# Fitting a helical minibinder to a Polaribacter PLAT domain-containing protein

This site on a PLAT domain-containing protein from Polaribacter poses a problem of mixed chemistry. A greasy helix leads into a loop where glutamates and threonines sit beside leucines, so a binder must cover hydrophobic side chains without stranding their polar neighbours away from water.

Target sequence: MKLKIIFLVSLLAFLGCSETTETTLELCNECVIIDNNLYNKTATTGYNISNAVLNGDLLTVNIAASGCDGNSWSATLVDANLILESNPTQRNIKINFVNKEACLAVWSKDFTFNISHLKESNTTILLNLYGWDSQIQY

Starting minibinder, 87 residues: DLEILIKLLTKQKEKMKKLVEKYEEFIEIGKDLLENAEKYKLPEESKKQMFQIYEKYIFKRDEYEFKYEIAKILLKYLIIEYIIENQ

The two are predicted to dock like this:
């Protein structure tokens, strides 16, 4: 009787998981994704953009958020898959930011994205980064 | 205390079902992202990273689906035991 109950409790503990934390869509770190549905679903809360600098094909974005040290942070650049009818052509981009750190200290970290695949010709394009008030010329 | 165990197991079963559904959603999103990555010829390293995460989601979905099936079986046995004890 007590052995049967102990076995059942052990199975229940096996089923009771350490996986109770909110599951967030994780993507690749410092990668560029082109997808309209993901762009529209990507939240823009939980971080601030402190700086955005383009050097050649490399866009470096400084992200500030609360955390422990920022070492487990992940950021993905998501393009809306929309080319705006303008001269120069415009593209809308957004950061998908994943932060699972529970500390309350404020940290910042640079994330660098190779954006060469957003540009199919040598023609200048303008990048509208959500959360950054300046257009980025590429 | 079978009643308490049945309540706890029912709660865990429903939690596993919700996690299966969540990871199924992530798997479908991952398929779309991988298709677009091929269409736009994104870097091979980026595609490799996306595929590794996609595989992680499949593994997680399968893990929770297995736990859900076990929980259903255990719950069936506990309900039978409860009925027998309360005749």
């Amino acid at each position: 009787m007590k052995l049967k109950i102990i076995f059942l409790v052990s199975l229940l503990a096996f089923l009771g998981c350490s996986e109770t934390t909110e599951t967030t869509l994780e993507l690749c770190n410092e990668c560029v994704i082109i997808d309209n549905n993901l762009y529209n679903k990507t939240a823009t809360t939980g971080y601030n953009i402190s700086n955005a600098v383009l050097n050649g094909d490399l866009l470096t974005v400084n992200i500030a958020a609360s955390g422990c040290d920022g070492n487990s942070w992940s950021a993905t650049l998501v393009d809306a898959n929309l080319i705006l009818e303008s001269n120069p052509t415009q593209r809308n981009i957004k950061i998908n930011f994943v932060n699972k750190e529970a500390c309350l200290a404020v940290w910042s970290k640079d994330f660098t994205f190779n954006i060469s695949h957003l540009k199919e010709s040598n023609t200048t394009i303008l990048l509208n980064l959500y959360g950054w008030d300046s257009q980025i010329q590429y | 205390d079978l009643e308490i165990l049945i309540k706890l197991l029912t709660k865990q079963k429903e939690k596993m079902k919700k996690l299966v559904e969540k990871y199924e959603e992530f798997i479908e999103i991952g398929k779309d992202l991988l298709e677009n990555a091929e269409k736009y010829k994104l870097p091979e390293e980026s595609k490799k990273q996306m595929f590794q995460i996609y595989e992680k989601y499949i593994f997680k979905r399968d893990e929770y689906e297995f736990k859900y099936e076990i929980a259903k079986i255990l719950l069936k046995y506990l309900i039978i035991e409860y009925i027998i004890e309360n005749q």

All structures and binding effects here were computed, and none was checked by experiment. Replacements were made in the binder, and each mutant was built on, and compared with, the best design so far.

## Mutant 1: p.Lys11Ile

Lys11, in binder helix 1, had no steady partner on the target. The isoleucine version ranked better and was kept. Ile11 found no partner either, but binder Lys15 gained hydrogen bonds to the backbone of target Cys17 and Glu19, while binder Glu81 lost its salt bridge to target Lys4. Any benefit was probably indirect.

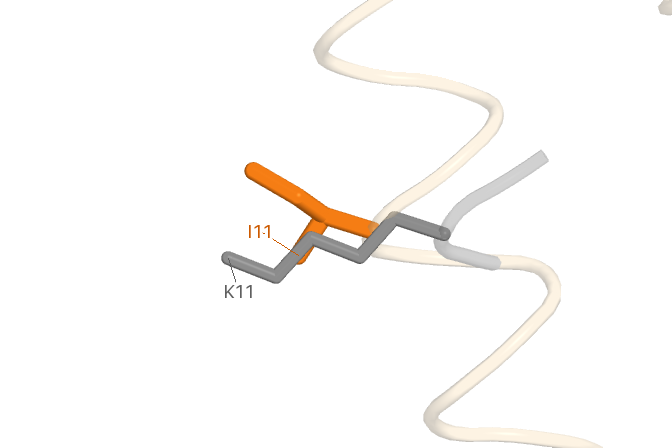
Close-up of p.Lys11Ile, with the old side chain gray and the new orange; target residues, blue in close-ups, are too distant to appear here. Throughout, dashed lines are the polar contacts of just the one model drawn; the text follows the consensus of the predictions, so the two can differ.

## Mutant 2: p.Gly30Leu and p.Tyr40Asn

Gly30 in helix 1 made no lasting contact, while Tyr40 in helix 2 lay against target Ile34 and hydrogen-bonded to target Asn81. The pair was predicted to improve binding, and both were carried forward. Leu30 covered target Leu25, and Asn40 bonded to the backbone of target Ile34. Filling the space beside a hydrophobic residue plausibly helped, although neither replacement was tested alone.

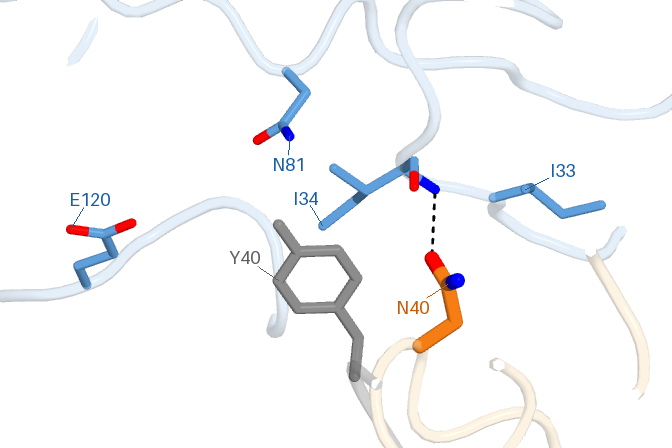
The p.Tyr40Asn replacement with target Ile33, Ile34, Asn81 and Glu120.

## Mutant 3: p.Leu30Met

The newly installed Leu30 rested on target Leu25. With methionine, the modelled interaction got weaker, even though Met30 reached target Leu27 as well as Leu25. Leucine's branched, less flexible side chain may simply have fitted better.

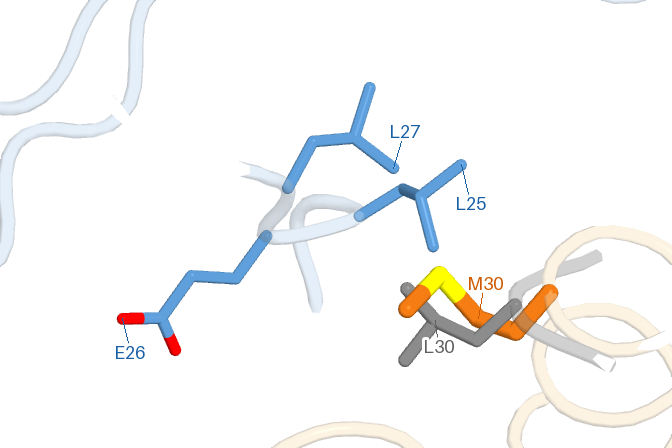
The p.Leu30Met replacement beside target Leu25, Glu26 and Leu27.

## Mutant 4: p.Leu33Tyr and p.Ala71Ile

Leu33 in helix 1 sat against target Ile33, Asp35 and Leu38, and Ala71 in helix 3 grazed target Leu15. This mutant was a poorer predicted binder. Tyr33 added contact with target Leu27 and a hydrogen bond to target Asp35, while Ile71 settled against target Leu15. Extra bulk at either position may have shifted the fit, since binder Lys15 and Tyr23 lost their bonds to target Glu19.

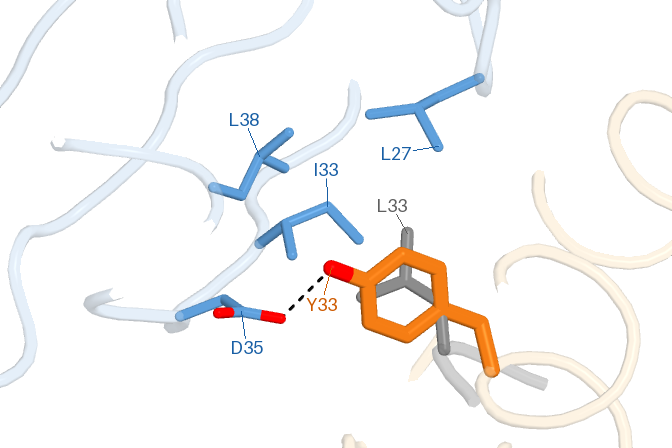
The p.Leu33Tyr replacement among target Leu27, Ile33, Asp35 and Leu38.

## Mutant 5: p.Ile29Asp, p.Ser46Thr and p.Ile53Leu

Ile29 in helix 1 touched target Leu25; in helix 3, Ser46 met target Cys28 and Ile53 met target Glu26 and Leu27. The combination ranked far worse. Asp29 abandoned target Leu25 for a salt bridge with target Lys41, Thr46 only brushed its neighbours, and Leu53 held target Leu27 alone. Lost packing probably outweighed the new charge pair, but the blame could not be divided.

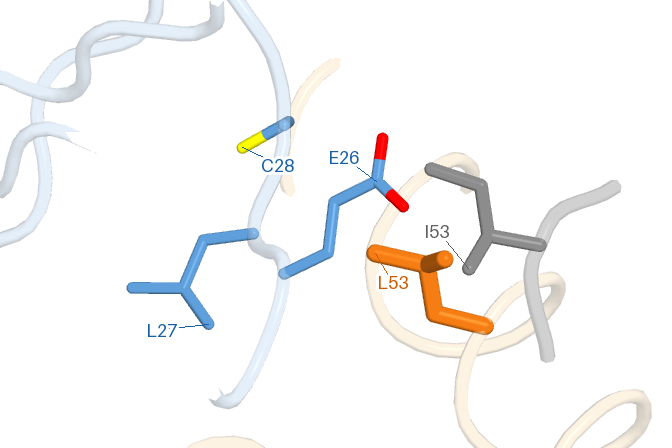
The p.Ile53Leu replacement with target Glu26, Leu27 and Cys28.

## Mutant 6: p.Phe26His, p.Leu30Ile and p.Ile53Leu

Phe26 in helix 1 spanned target Thr23, Thr24 and Leu25, while binder Leu30 and Ile53 together covered target Leu25 through Leu27. These replacements were predicted to impair binding severely. His26 hydrogen-bonded to target Thr23 but let go of Thr24, whereas Ile30 and Leu53 kept the old partners. Such modest changes hardly explained the drop, although p.Ile53Leu had now featured in two large setbacks.

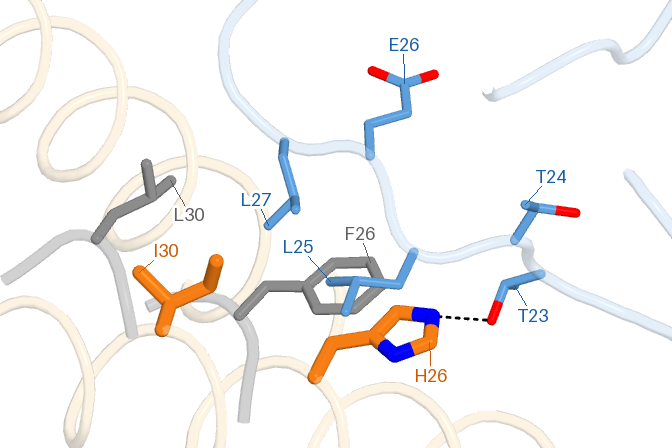
The p.Phe26His and p.Leu30Ile replacements along target Thr23 through Leu27.

## Mutant 7: p.Leu19Gln and p.Ala71Met

Leu19 in helix 1 leaned on target Glu19 and Thr21, and Ala71 just reached target Leu15. The modelled interaction became much weaker. The binder could not be placed reliably, so lost hydrophobic contact at position 19 and crowding at 71 remained guesses.

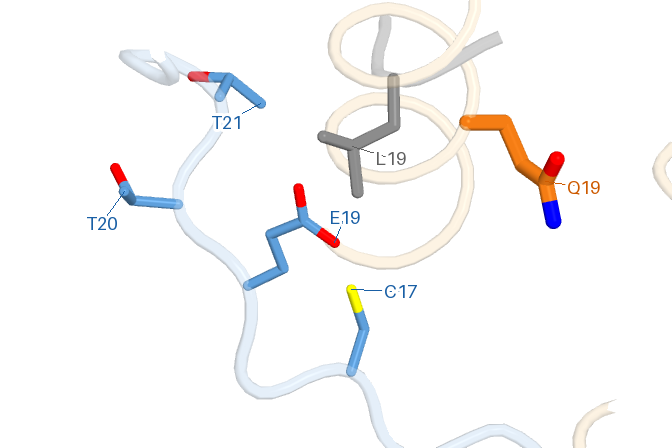
The p.Leu19Gln mutant laid onto the earlier design's pose, with target Cys17, Glu19, Thr20 and Thr21.

## Mutant 8: p.Tyr57Phe and p.Ala71Ser

Tyr57 in helix 3 hydrogen-bonded to the backbone of target Glu26, while Ala71 skimmed target Leu15. The result was a far poorer predicted binder with an uncertain position on the target. Phenylalanine lacks tyrosine's hydroxyl, so an anchor to the loop may have gone, though Ser71 could also have contributed.

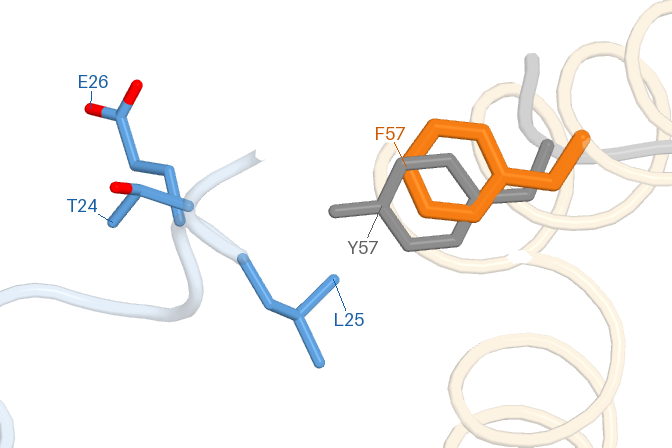
The p.Tyr57Phe replacement near target Thr24, Leu25 and Glu26.

## Mutant 9: p.Glu63Tyr

Glu63 in helix 3 had no regular target contact. Tyrosine left predicted binding essentially unchanged and was not kept. Tyr63 stayed unengaged too, and new bonds from binder Lys67 to the backbone of target Phe14 and Gly16 brought no evident advantage.

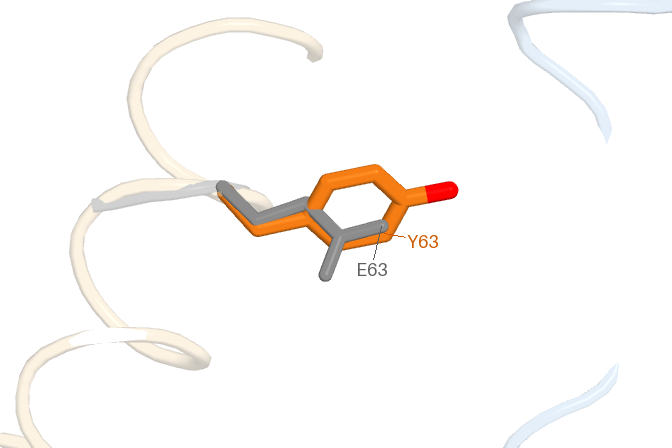
The p.Glu63Tyr replacement, with no target residue near enough to draw.

## Mutant 10: p.Ile29Leu

Ile29 helped cover target Leu25. The leucine version ranked about the same, so isoleucine stayed. Leu29 preserved that contact and also touched target Lys41, suggesting that either aliphatic shape could serve here.

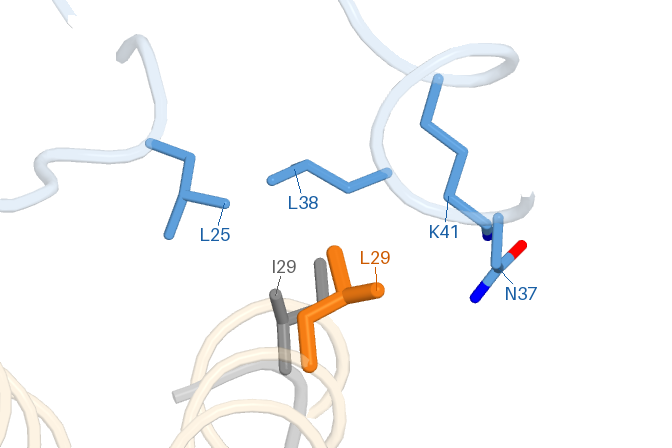
The p.Ile29Leu replacement with target Leu25, Asn37, Leu38 and Lys41.

## Mutant 11: p.Met16Leu, p.Phe26Asn and p.Glu45Asn

Met16 in helix 1 contacted target Leu15, Phe26 covered target Thr23 through Leu25, and Glu45 in helix 3 had no steady partner. The modelled interaction hardly changed, and none was retained. Leu16 only grazed target Leu15, Asn26 still met target Leu25, and Asn45 remained free. An aromatic ring at position 26 therefore seemed dispensable, at least in this combination.

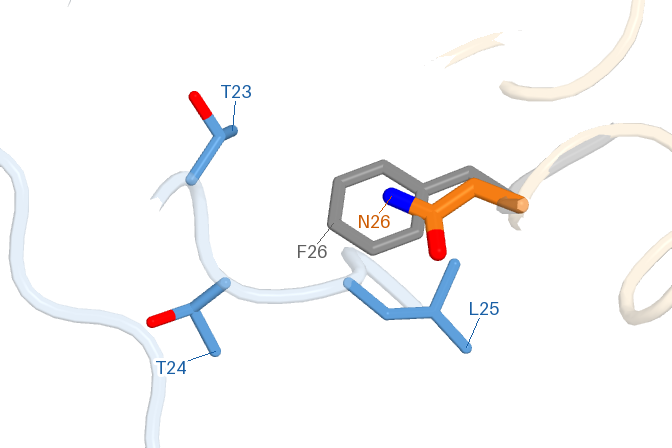
The p.Phe26Asn replacement beside target Thr23, Thr24 and Leu25.

## Mutant 12: p.Glu14Arg

Glu14 in helix 1 made no persistent contact with the target. Reversing its charge had little predicted effect, and glutamate stayed. Arg14 was equally unpartnered. Binder Leu19, Tyr23 and Lys60 lost contacts with target Glu19, which suggested that those contacts were not decisive.

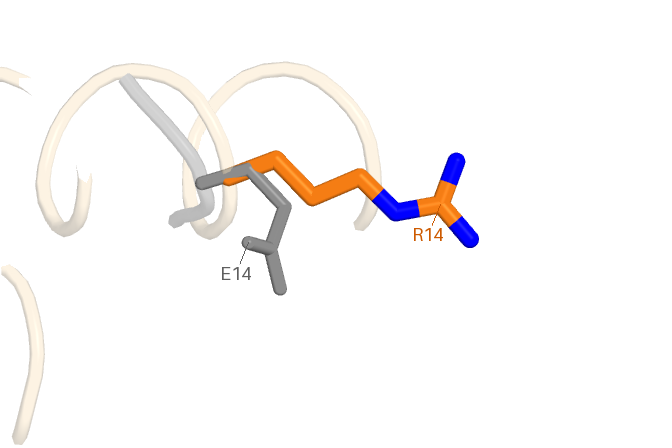
The p.Glu14Arg replacement, with no target residue within drawing range.

## Mutant 13: p.Leu19Ile and p.Glu25Lys

Leu19 touched target Glu19 and Thr21, while Glu25, also in helix 1, formed a salt bridge with target Lys41. This mutant was a comparable predicted binder and was set aside. Ile19 still met target Glu19, but Lys25 had no partner. The lost salt bridge apparently mattered little, unless another change compensated.

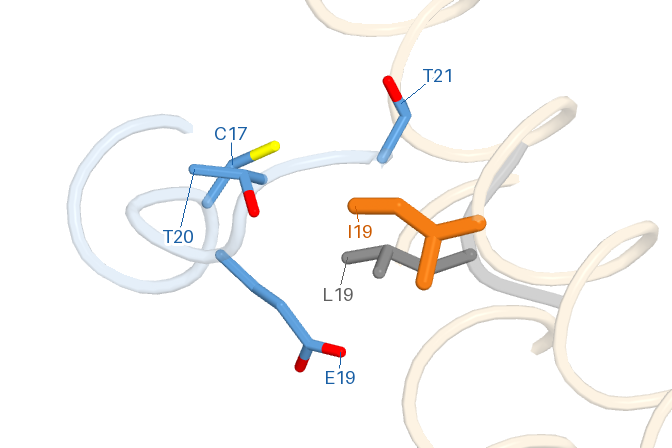
The p.Leu19Ile replacement with target Cys17, Glu19, Thr20 and Thr21.

## Mutant 14: p.Leu33Phe, p.Ile53His and p.Lys56Phe

Leu33 lay against target Ile33, Asp35 and Leu38, and Ile53 against target Glu26 and Leu27; Lys56 in helix 3 paired with that same glutamate. Together, the replacements were predicted to diminish binding. Phe33 additionally reached target Leu27 and His53 hydrogen-bonded to target Glu26, but Phe56 found nothing to hold. The missing salt bridge or the bulkier rings could have been responsible.

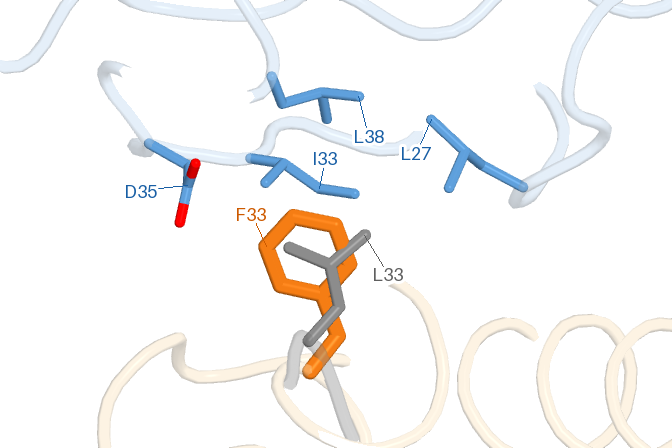
The p.Leu33Phe replacement among target Leu27, Ile33, Asp35 and Leu38.

## Mutant 15: p.Leu30Gln and p.Glu55Met

Leu30 covered target Leu25, whereas Glu55 in helix 3 lacked a stable contact. This pair ranked much worse. Gln30 still touched target Leu25 and bonded to the backbone of target Glu26, and Met55 stayed unengaged. Placing a polar amide against a leucine was the likelier cost, although it was not isolated.

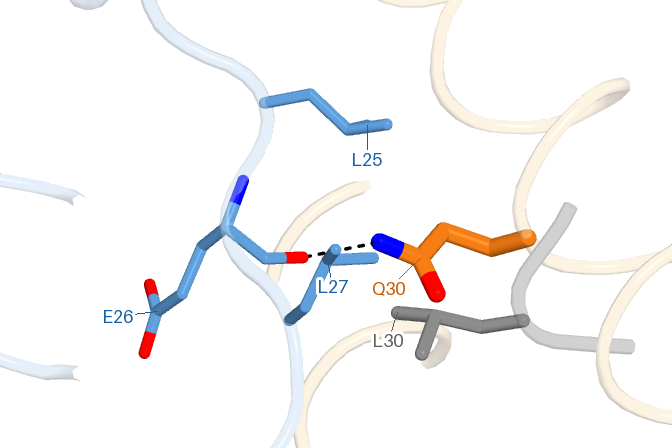
The p.Leu30Gln replacement beside target Leu25, Glu26 and Leu27.

## Mutant 16: p.Asp32Asn, p.Lys39Phe and p.Lys56Arg

Asp32 in helix 1 sat near the like-charged target Asp35, and Lys39 in helix 2 had no steady partner. Lys56 formed a salt bridge with target Glu26, close to target Lys100. The set was predicted to boost binding, and all three were adopted.

Neither Asn32 nor Phe39 held onto the target, while Arg56 kept the lysine's neighbours. Binder Tyr23 switched its hydrogen bond from target Glu19 to Glu22, which binder Tyr57 also engaged. Relief of acid–acid repulsion was a reasonable explanation, but no single replacement could be credited.

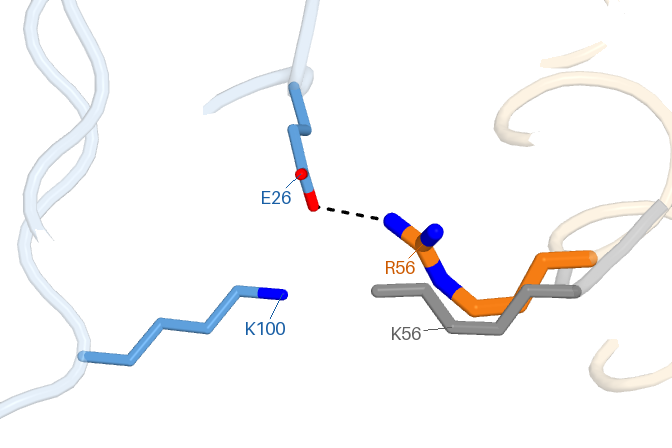
The p.Lys56Arg replacement with target Glu26 and Lys100.

## Mutant 17: p.Met50Phe

Met50 in helix 3 nestled against target Leu27, Cys28 and Ile33. Phenylalanine weakened the modelled interaction. Phe50 maintained none of those contacts, probably because a rigid ring could not follow a surface that suited a flexible chain.

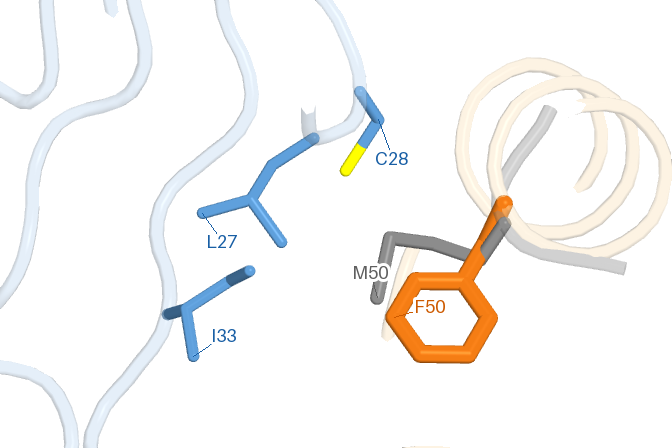
The p.Met50Phe replacement near target Leu27, Cys28 and Ile33.

## The resulting design and what the predictions favor

Mutant 16 was the best overall and ranked far better than the start, with a confidently predicted interface. It carried p.Lys11Ile, p.Gly30Leu, p.Asp32Asn, p.Lys39Phe, p.Tyr40Asn and p.Lys56Arg.

Final sequence: DLEILIKLLTIQKEKMKKLVEKYEEFIEILKNLLENAEFNKLPEESKKQMFQIYERYIFKRDEYEFKYEIAKILLKYLIIEYIIENQ

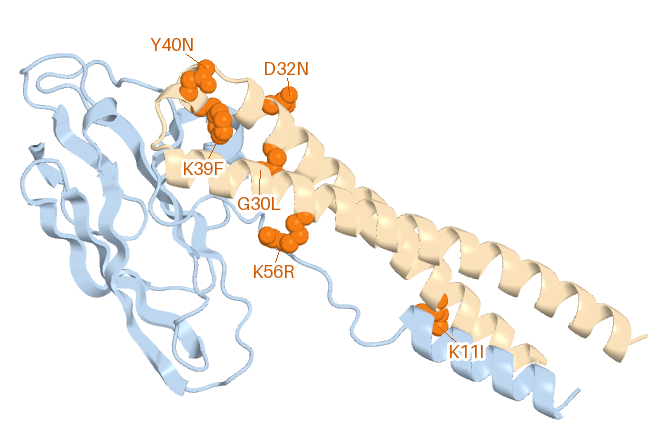
The final complex, with the target pale blue, the binder pale orange and side chains that differ from the start as orange spheres.

The predictions favored closely fitted, nonaromatic hydrophobic side chains around target Leu25, Leu27 and their neighbours. In the binder, that meant leucine at 30, isoleucine or leucine at 29 and methionine at 50, with less direct support for Leu33 and Ile53. Binder Leu5, Leu8, Leu9, Leu74 and Tyr77 covered the target's greasy helix, but were never varied.

Along the acidic loop, the favored design offered hydrogen-bond donors and positive charge. Binder Tyr57 reached the backbone of target Glu26, Arg56 paired with that glutamate's side chain, and binder Tyr23, Tyr64 and Lys67 engaged target Glu22 or Glu19. Binder position 32, originally an acid near target Asp35, was neutral.

The clearest things to avoid were methionine at binder position 30 and phenylalanine at 50, each tested alone. Combined replacements also cast doubt on polar residues at 29 and 30, rings at 33, and departures from Ile53, Tyr57 or Ala71. Several mutants gained contacts yet ranked worse, so the predictions seemed to reward a side chain's fit more than its reach.